Interviewer: The target is a lipocalin-like domain-containing protein from Hyphomicrobiales. What is its binding site like?

Designer: It combines a largely hydrophobic pocket among the strands with neighbouring loops and short helices. Nothing here is measured: the structures and outcomes all come from a prediction model.

Interviewer: The target sequence is: MATGAHAEGDSRITGLWKLVSYEVEIRSSGEKDPVMGAHPTGYAYFTPEGRVFFNLTGEGRKPAKDAEGKARLLDTTVSYTGKFTTSGDQWTTRIDTAWNPDWIGTDQTRTFKLDGKRLEVLTPWRIMPNWAKQGETRSIVTFERATDG

The starting minibinder, our initial baseline, is: SVREDLRNAALVVRKIYERRREIDHPVIGEMRRLLRELEAAVERGDAEAAKRAAERFYEALKAAGDERFQGARESMEYLLKGRNSLFDI

How do they meet?

Designer: The binder's first and fourth helices lie along the target's loop from Pro124 to Trp131. Its tail, ending in Phe87, Asp88 and Ile89, reaches into the pocket.

Interviewer: How does swapping the binder's lysine 81 to tyrosine alter recognition?

Designer: Predicted recognition worsens. On the fourth helix, Lys81 rests against the target's Asp102, which tyrosine only grazes. A flexible, positive side chain probably suits that acidic neighbour better.

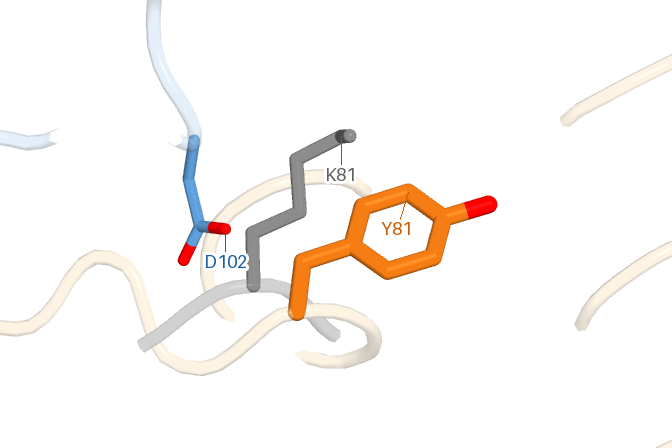
Lysine 81 to tyrosine near Asp102, with the old side chain gray, the new one orange and target residues blue. Dashes in these pictures mark polar contacts in a single prediction; some don't hold up in repeat predictions, and the text doesn't count them.

Interviewer: Rank glutamine 70 to leucine plus leucine 86 to glutamate against the baseline.

Designer: The candidate appears stronger in the model and becomes the baseline. Leu70, on the fourth helix, keeps glutamine's contacts with the target's Thr109 and Pro124, perhaps fitting their nonpolar surfaces better. In the tail, Glu86 only brushes the target's Asn130 and Trp131, where leucine nestled. Neither swap can be credited alone.

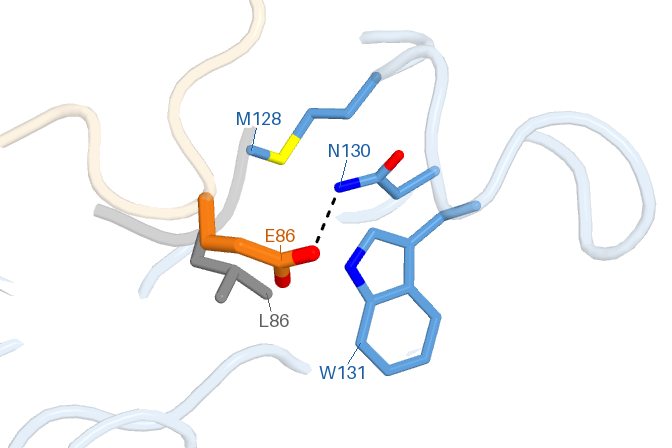
Leucine 86 to glutamate, with the target's Met128, Asn130 and Trp131.

Interviewer: Does isoleucine 16 to threonine damage binding?

Designer: No, predicted binding improves, and Thr16 is carried forward. Both side chains merely skim the target's Ile127. Nearby on the first helix, Arg20 gains a hydrogen bond to the target's Trp125 backbone, so the smaller residue may help the helix settle.

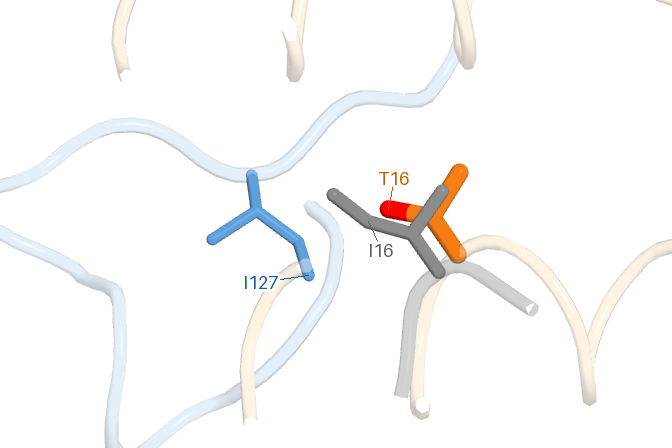
Isoleucine 16 to threonine beside the target's Ile127.

Interviewer: What does serine 75 to isoleucine do to recognition?

Designer: It worsens sharply in the prediction, with no reliable placement for the binder. Ser75, on the fourth helix, hydrogen-bonds to the target's Ile127 backbone. Isoleucine lacks the hydroxyl and probably crowds that loop.

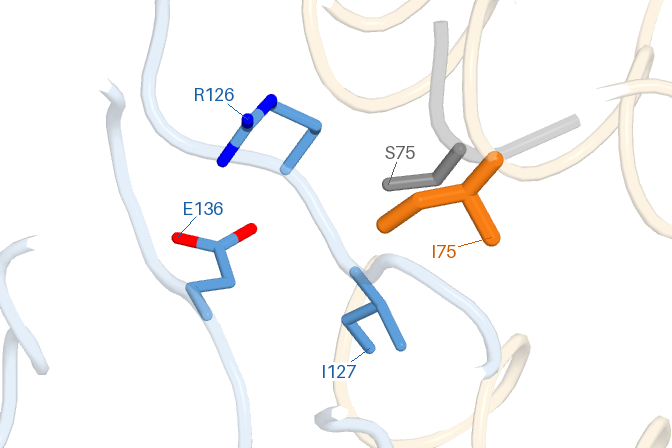
Serine 75 to isoleucine, overlaid on the earlier pose, with the target's Arg126, Ile127 and Glu136.

Interviewer: Which binds more strongly, the baseline or a candidate with alanine 10 to valine and aspartate 88 to asparagine?

Designer: The baseline, the model predicts. Position 10, on the first helix, stays off the target either way. Asn88 keeps several hydrogen bonds but loses aspartate's salt bridge to the target's Arg126. That lost charge is a plausible cause, though the swaps come together.

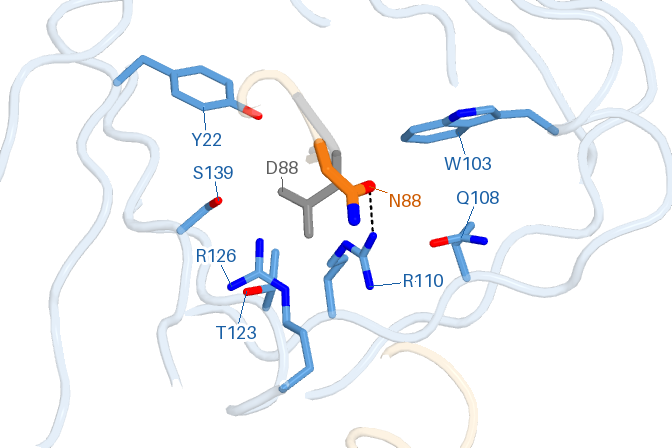
Aspartate 88 to asparagine among the target's Tyr22, Arg110, Arg126 and Ser139.

Interviewer: Is asparagine 8 to glutamine harmful?

Designer: No, predicted binding is stable, and the baseline stays. Neither amide makes a lasting target contact from this spot on the first helix, so the extra length seems unimportant.

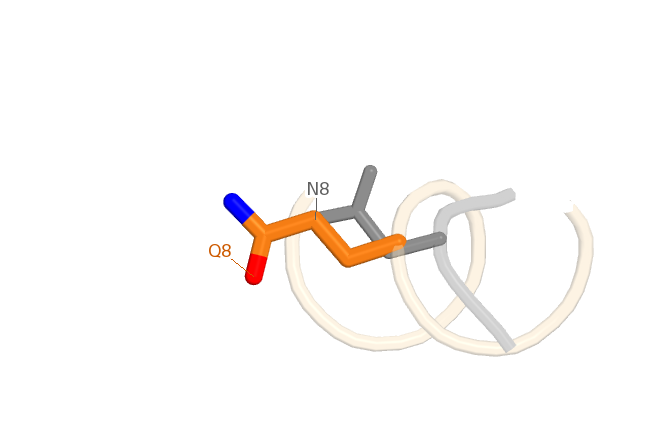
Asparagine 8 to glutamine, with no target residue near enough to draw.

Interviewer: How does aspartate 88 to tryptophan affect recognition?

Designer: Computed recognition becomes much worse. The salt bridge to the target's Arg126 disappears, as do the hydrogen bonds to Arg110 and Ser139, and the ring lies against Val35 instead. This polar niche seems to favor a compact acid.

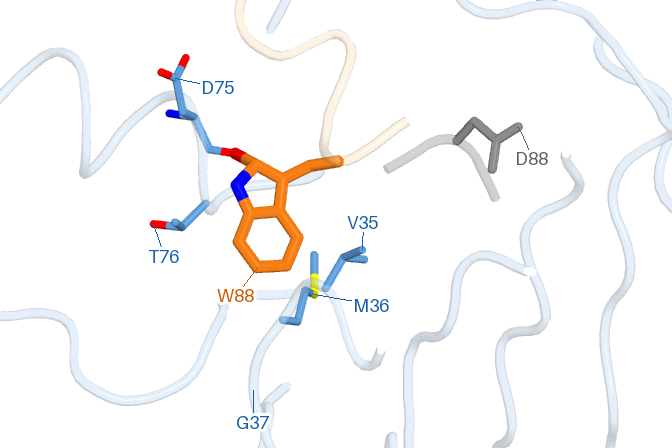
Aspartate 88 to tryptophan, with the old binder overlaid on the new pose, near the target's Val35, Met36 and Thr76.

Interviewer: Where does arginine 20 to proline with tyrosine 78 to histidine rank?

Designer: Far below the baseline in predicted binding. Proline gives up Arg20's salt bridge to the target's Glu136 and hydrogen bond to Trp125, and may distort the first helix. On the fourth helix, His78 keeps tyrosine's contacts with the target's Met128 and Pro129 but loses Arg126. Either swap could contribute.

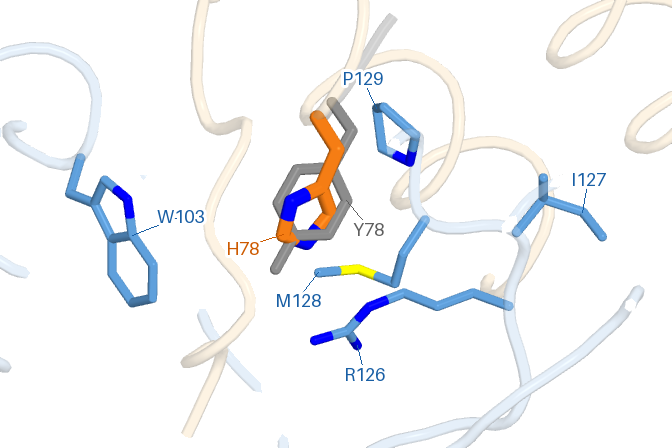
Tyrosine 78 to histidine beside the target's Arg126, Met128 and Pro129.

Interviewer: Does glutamate 74 to alanine hurt binding?

Designer: Yes, predicted binding suffers badly. From the fourth helix, Glu74 forms a salt bridge with the target's Arg110 and leans on Pro124 and Arg126. Alanine keeps only the Arg126 contact, suggesting that charge and reach matter.

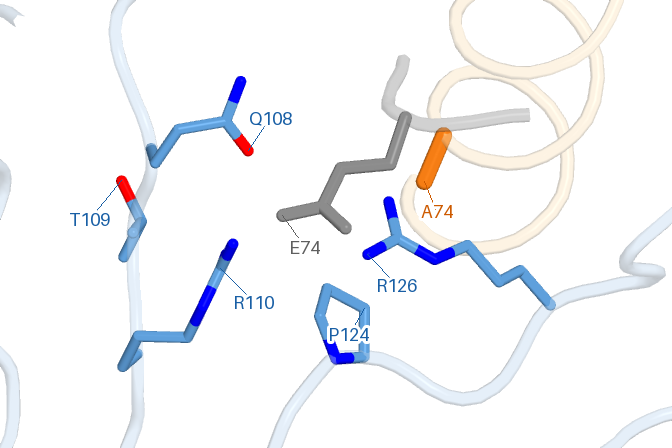
Glutamate 74 to alanine, with the target's Arg110, Pro124 and Arg126.

Interviewer: How does recognition respond to alanine 72 to lysine?

Designer: It falls steeply in the model, which finds no convincing arrangement. Ala72, on the fourth helix, only just meets the target's Trp125. There may be no room for a long, charged side chain.

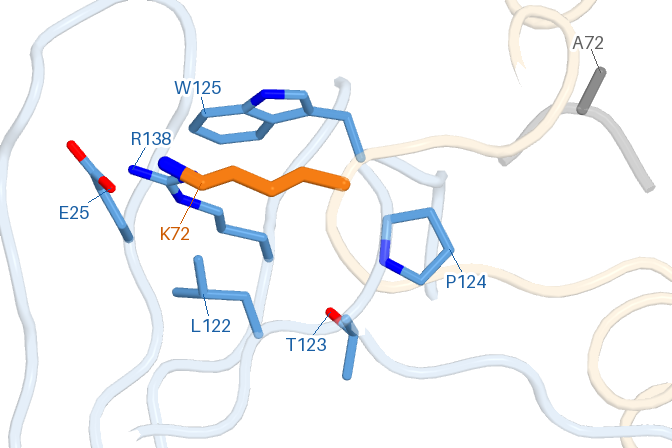
Alanine 72 to lysine, overlaid on the earlier pose, near the target's Pro124, Trp125 and Arg138.

Interviewer: Rank leucine 70 to methionine together with glutamate 86 to asparagine.

Designer: The baseline is expected to bind far more strongly. Met70 loosens leucine's contact with the target's Thr109 and Pro124, while Asn86 gains a hydrogen bond to the target's Asn130. The looser fit could explain the drop, but neither swap is isolated.

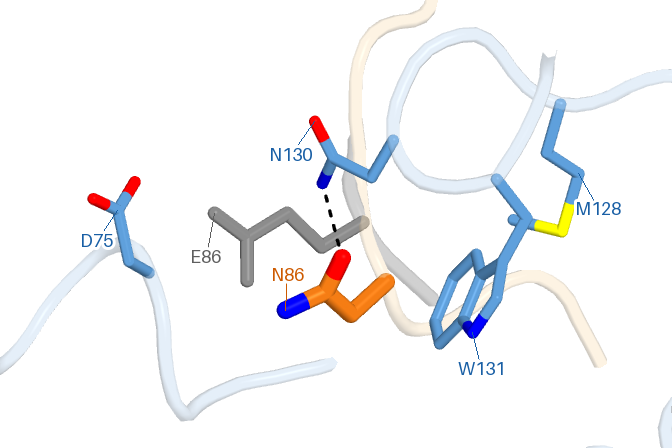
Glutamate 86 to asparagine, with the target's Asp75, Met128, Asn130 and Trp131.

Interviewer: Does arginine 83 to histidine impair binding?

Designer: No, computed binding holds steady, and Arg83 stays. In this baseline the tail arginine only skims the target's Asn100 and Asp102. Histidine sits more closely against Asp102, without apparent benefit.

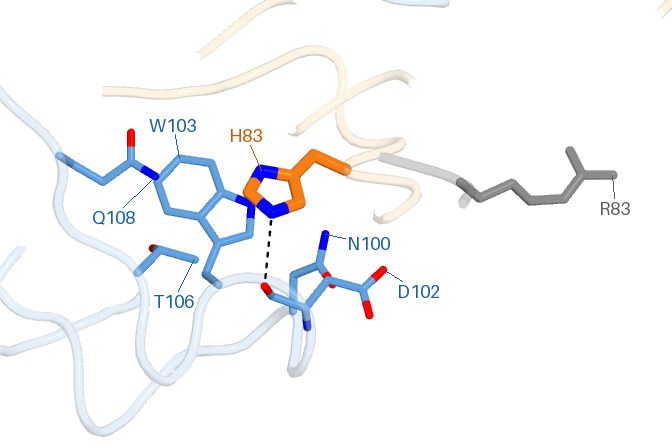
Arginine 83 to histidine, with the old binder overlaid on the new pose, near the target's Asn100, Asp102 and Trp103.

Interviewer: How does tyrosine 78 to asparagine change recognition?

Designer: Predicted recognition improves, giving a new baseline. Asparagine gives up the ring's contacts with the target's Arg126 and Met128, keeps Pro129, and hydrogen-bonds to the Ile127 backbone. The binder's Asn8 also gains a hydrogen bond to that Pro129 backbone, and its Leu11 meets the target's Ala132 and Lys133. A small polar residue may let both helices fit the loop better.

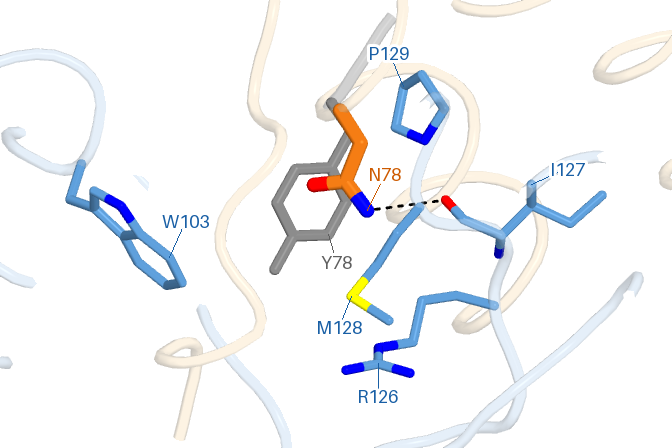
Tyrosine 78 to asparagine along the target's loop from Arg126 to Pro129.

Interviewer: Which is stronger, glutamate 74 to aspartate or the baseline?

Designer: The baseline binds more strongly in the model. Aspartate keeps the charge but loses the target's Arg110 salt bridge and Pro124 contact, probably because it is too short. New contacts elsewhere on the fourth helix don't compensate.

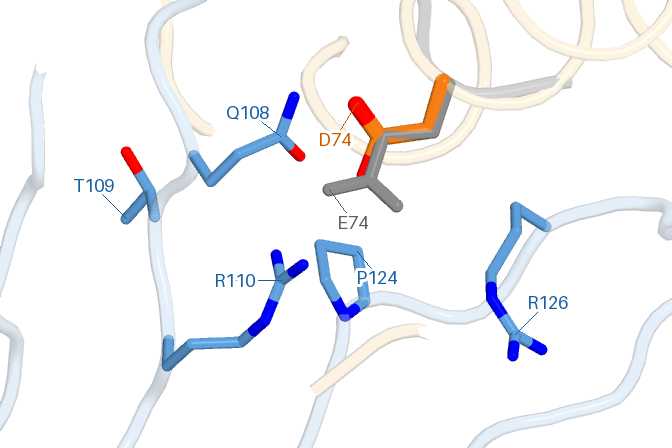
Glutamate 74 to aspartate, with the target's Arg110, Pro124 and Arg126.

Interviewer: Does leucine 70 to lysine damage binding?

Designer: It does, severely, according to the prediction. Lysine loses leucine's hold on the target's Thr109 and Pro124, and the whole binder shifts. That patch may be a poor home for a positive charge.

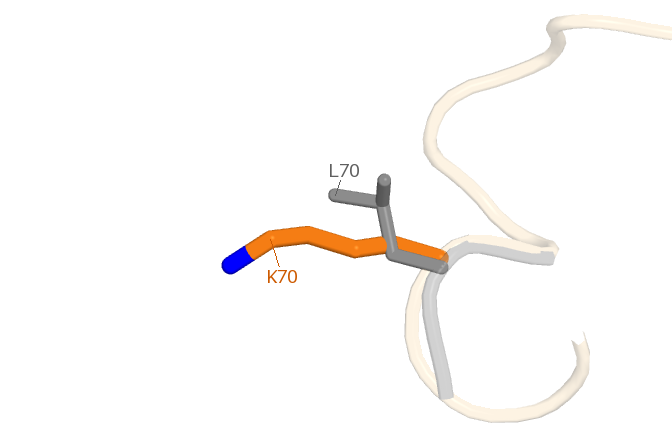
Leucine 70 to lysine, with the old binder overlaid on the new pose and no target residue near enough to draw.

Interviewer: What happens to recognition with glycine 71 to phenylalanine?

Designer: Modelled recognition worsens greatly, leaving no trustworthy pose. Gly71, on the fourth helix, lies lightly against the target's Pro124, Trp125 and Arg126. A ring there probably blocks the helix's close approach.

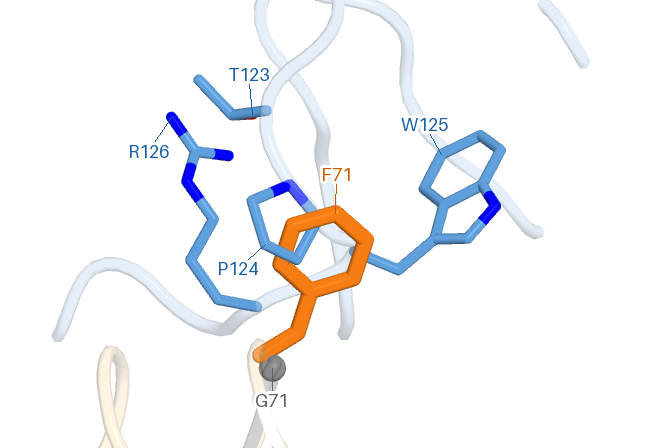
Glycine 71 to phenylalanine, overlaid on the earlier pose, with the target's Thr123 to Arg126.

Interviewer: How does leucine 70 to arginine rank?

Designer: The baseline is predicted to be much stronger. Arginine keeps contact with the target's Thr109 and Pro124 and even hydrogen-bonds to Thr109, so local contacts don't explain this. Some tail contacts disappear, and, as with lysine, the charge may be unwelcome.

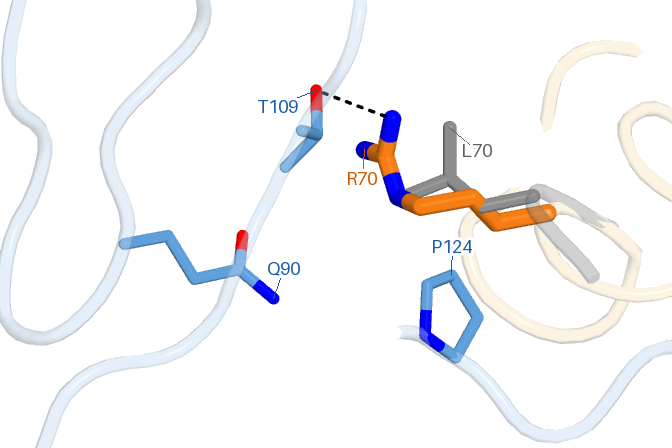
Leucine 70 to arginine, with the target's Gln90, Thr109 and Pro124.

Interviewer: Is glycine 71 to valine damaging?

Designer: Yes, predicted binding suffers heavily, and the binder's placement becomes uncertain. Even valine seems too large for the gap glycine leaves beside the target's Pro124 to Arg126.

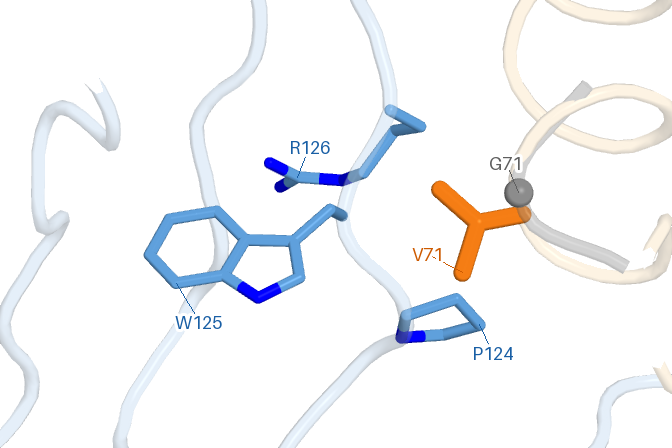
Glycine 71 to valine, overlaid on the earlier pose, with the target's Pro124, Trp125 and Arg126.

Interviewer: How does arginine 20 to phenylalanine alter recognition?

Designer: Computed recognition worsens. Phenylalanine only brushes the target's Glu136, losing both the salt bridge there and the hydrogen bond to the Trp125 backbone. The position appears to need a positive hydrogen-bond donor.

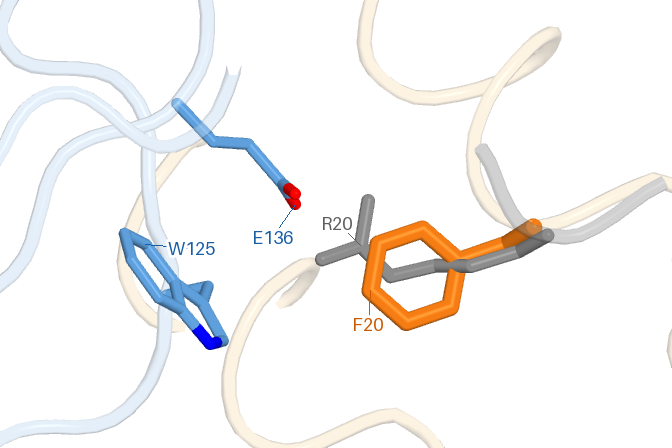
Arginine 20 to phenylalanine, with the target's Trp125 and Glu136.

Interviewer: Which design comes out best overall?

Designer: The one combining isoleucine 16 to threonine, glutamine 70 to leucine, tyrosine 78 to asparagine and leucine 86 to glutamate. It is predicted to bind far better than the start, with a confidently modelled interface.

Its sequence is: SVREDLRNAALVVRKTYERRREIDHPVIGEMRRLLRELEAAVERGDAEAAKRAAERFYEALKAAGDERFLGARESMENLLKGRNSEFDI

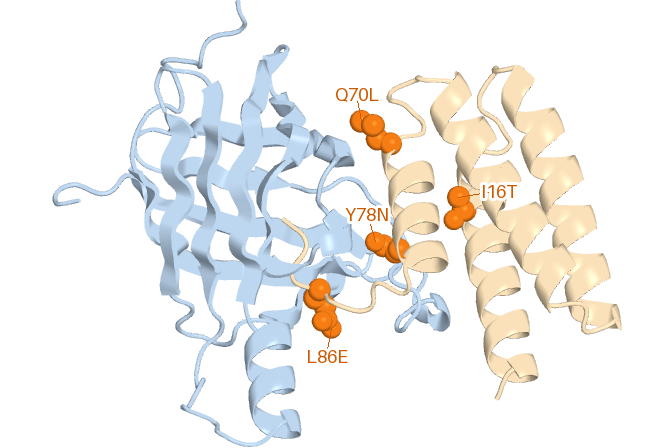
The final complex, with the target pale blue, the binder pale orange and side chains that differ from the start as orange spheres.

Interviewer: What does this target want from a binder?

Designer: The predictions favor well-placed charges: the binder's Asp88 paired with the target's Arg126, Glu74 with Arg110, and Arg20 with Glu136. Lys81 beside the target's Asp102 is also preferred to tyrosine. In the tail, hydrophobic Phe87 lies against the target's Val35 and Met36, and Ile89 against Tyr22, Phe54 and Phe143, though no swap tests either.

Along the target's loop, they favor small binder residues: Gly71 and Ala72 for clearance, Ser75 and Asn78 for hydrogen bonds to its backbone, and threonine over isoleucine at 16. Leucine suits position 70, though its benefit is never separated from that of Glu86. The predictions argue against bulk at 71, 72, 75 or 88, a positive charge at 70, a shorter side chain at 74, and giving up the salt bridges.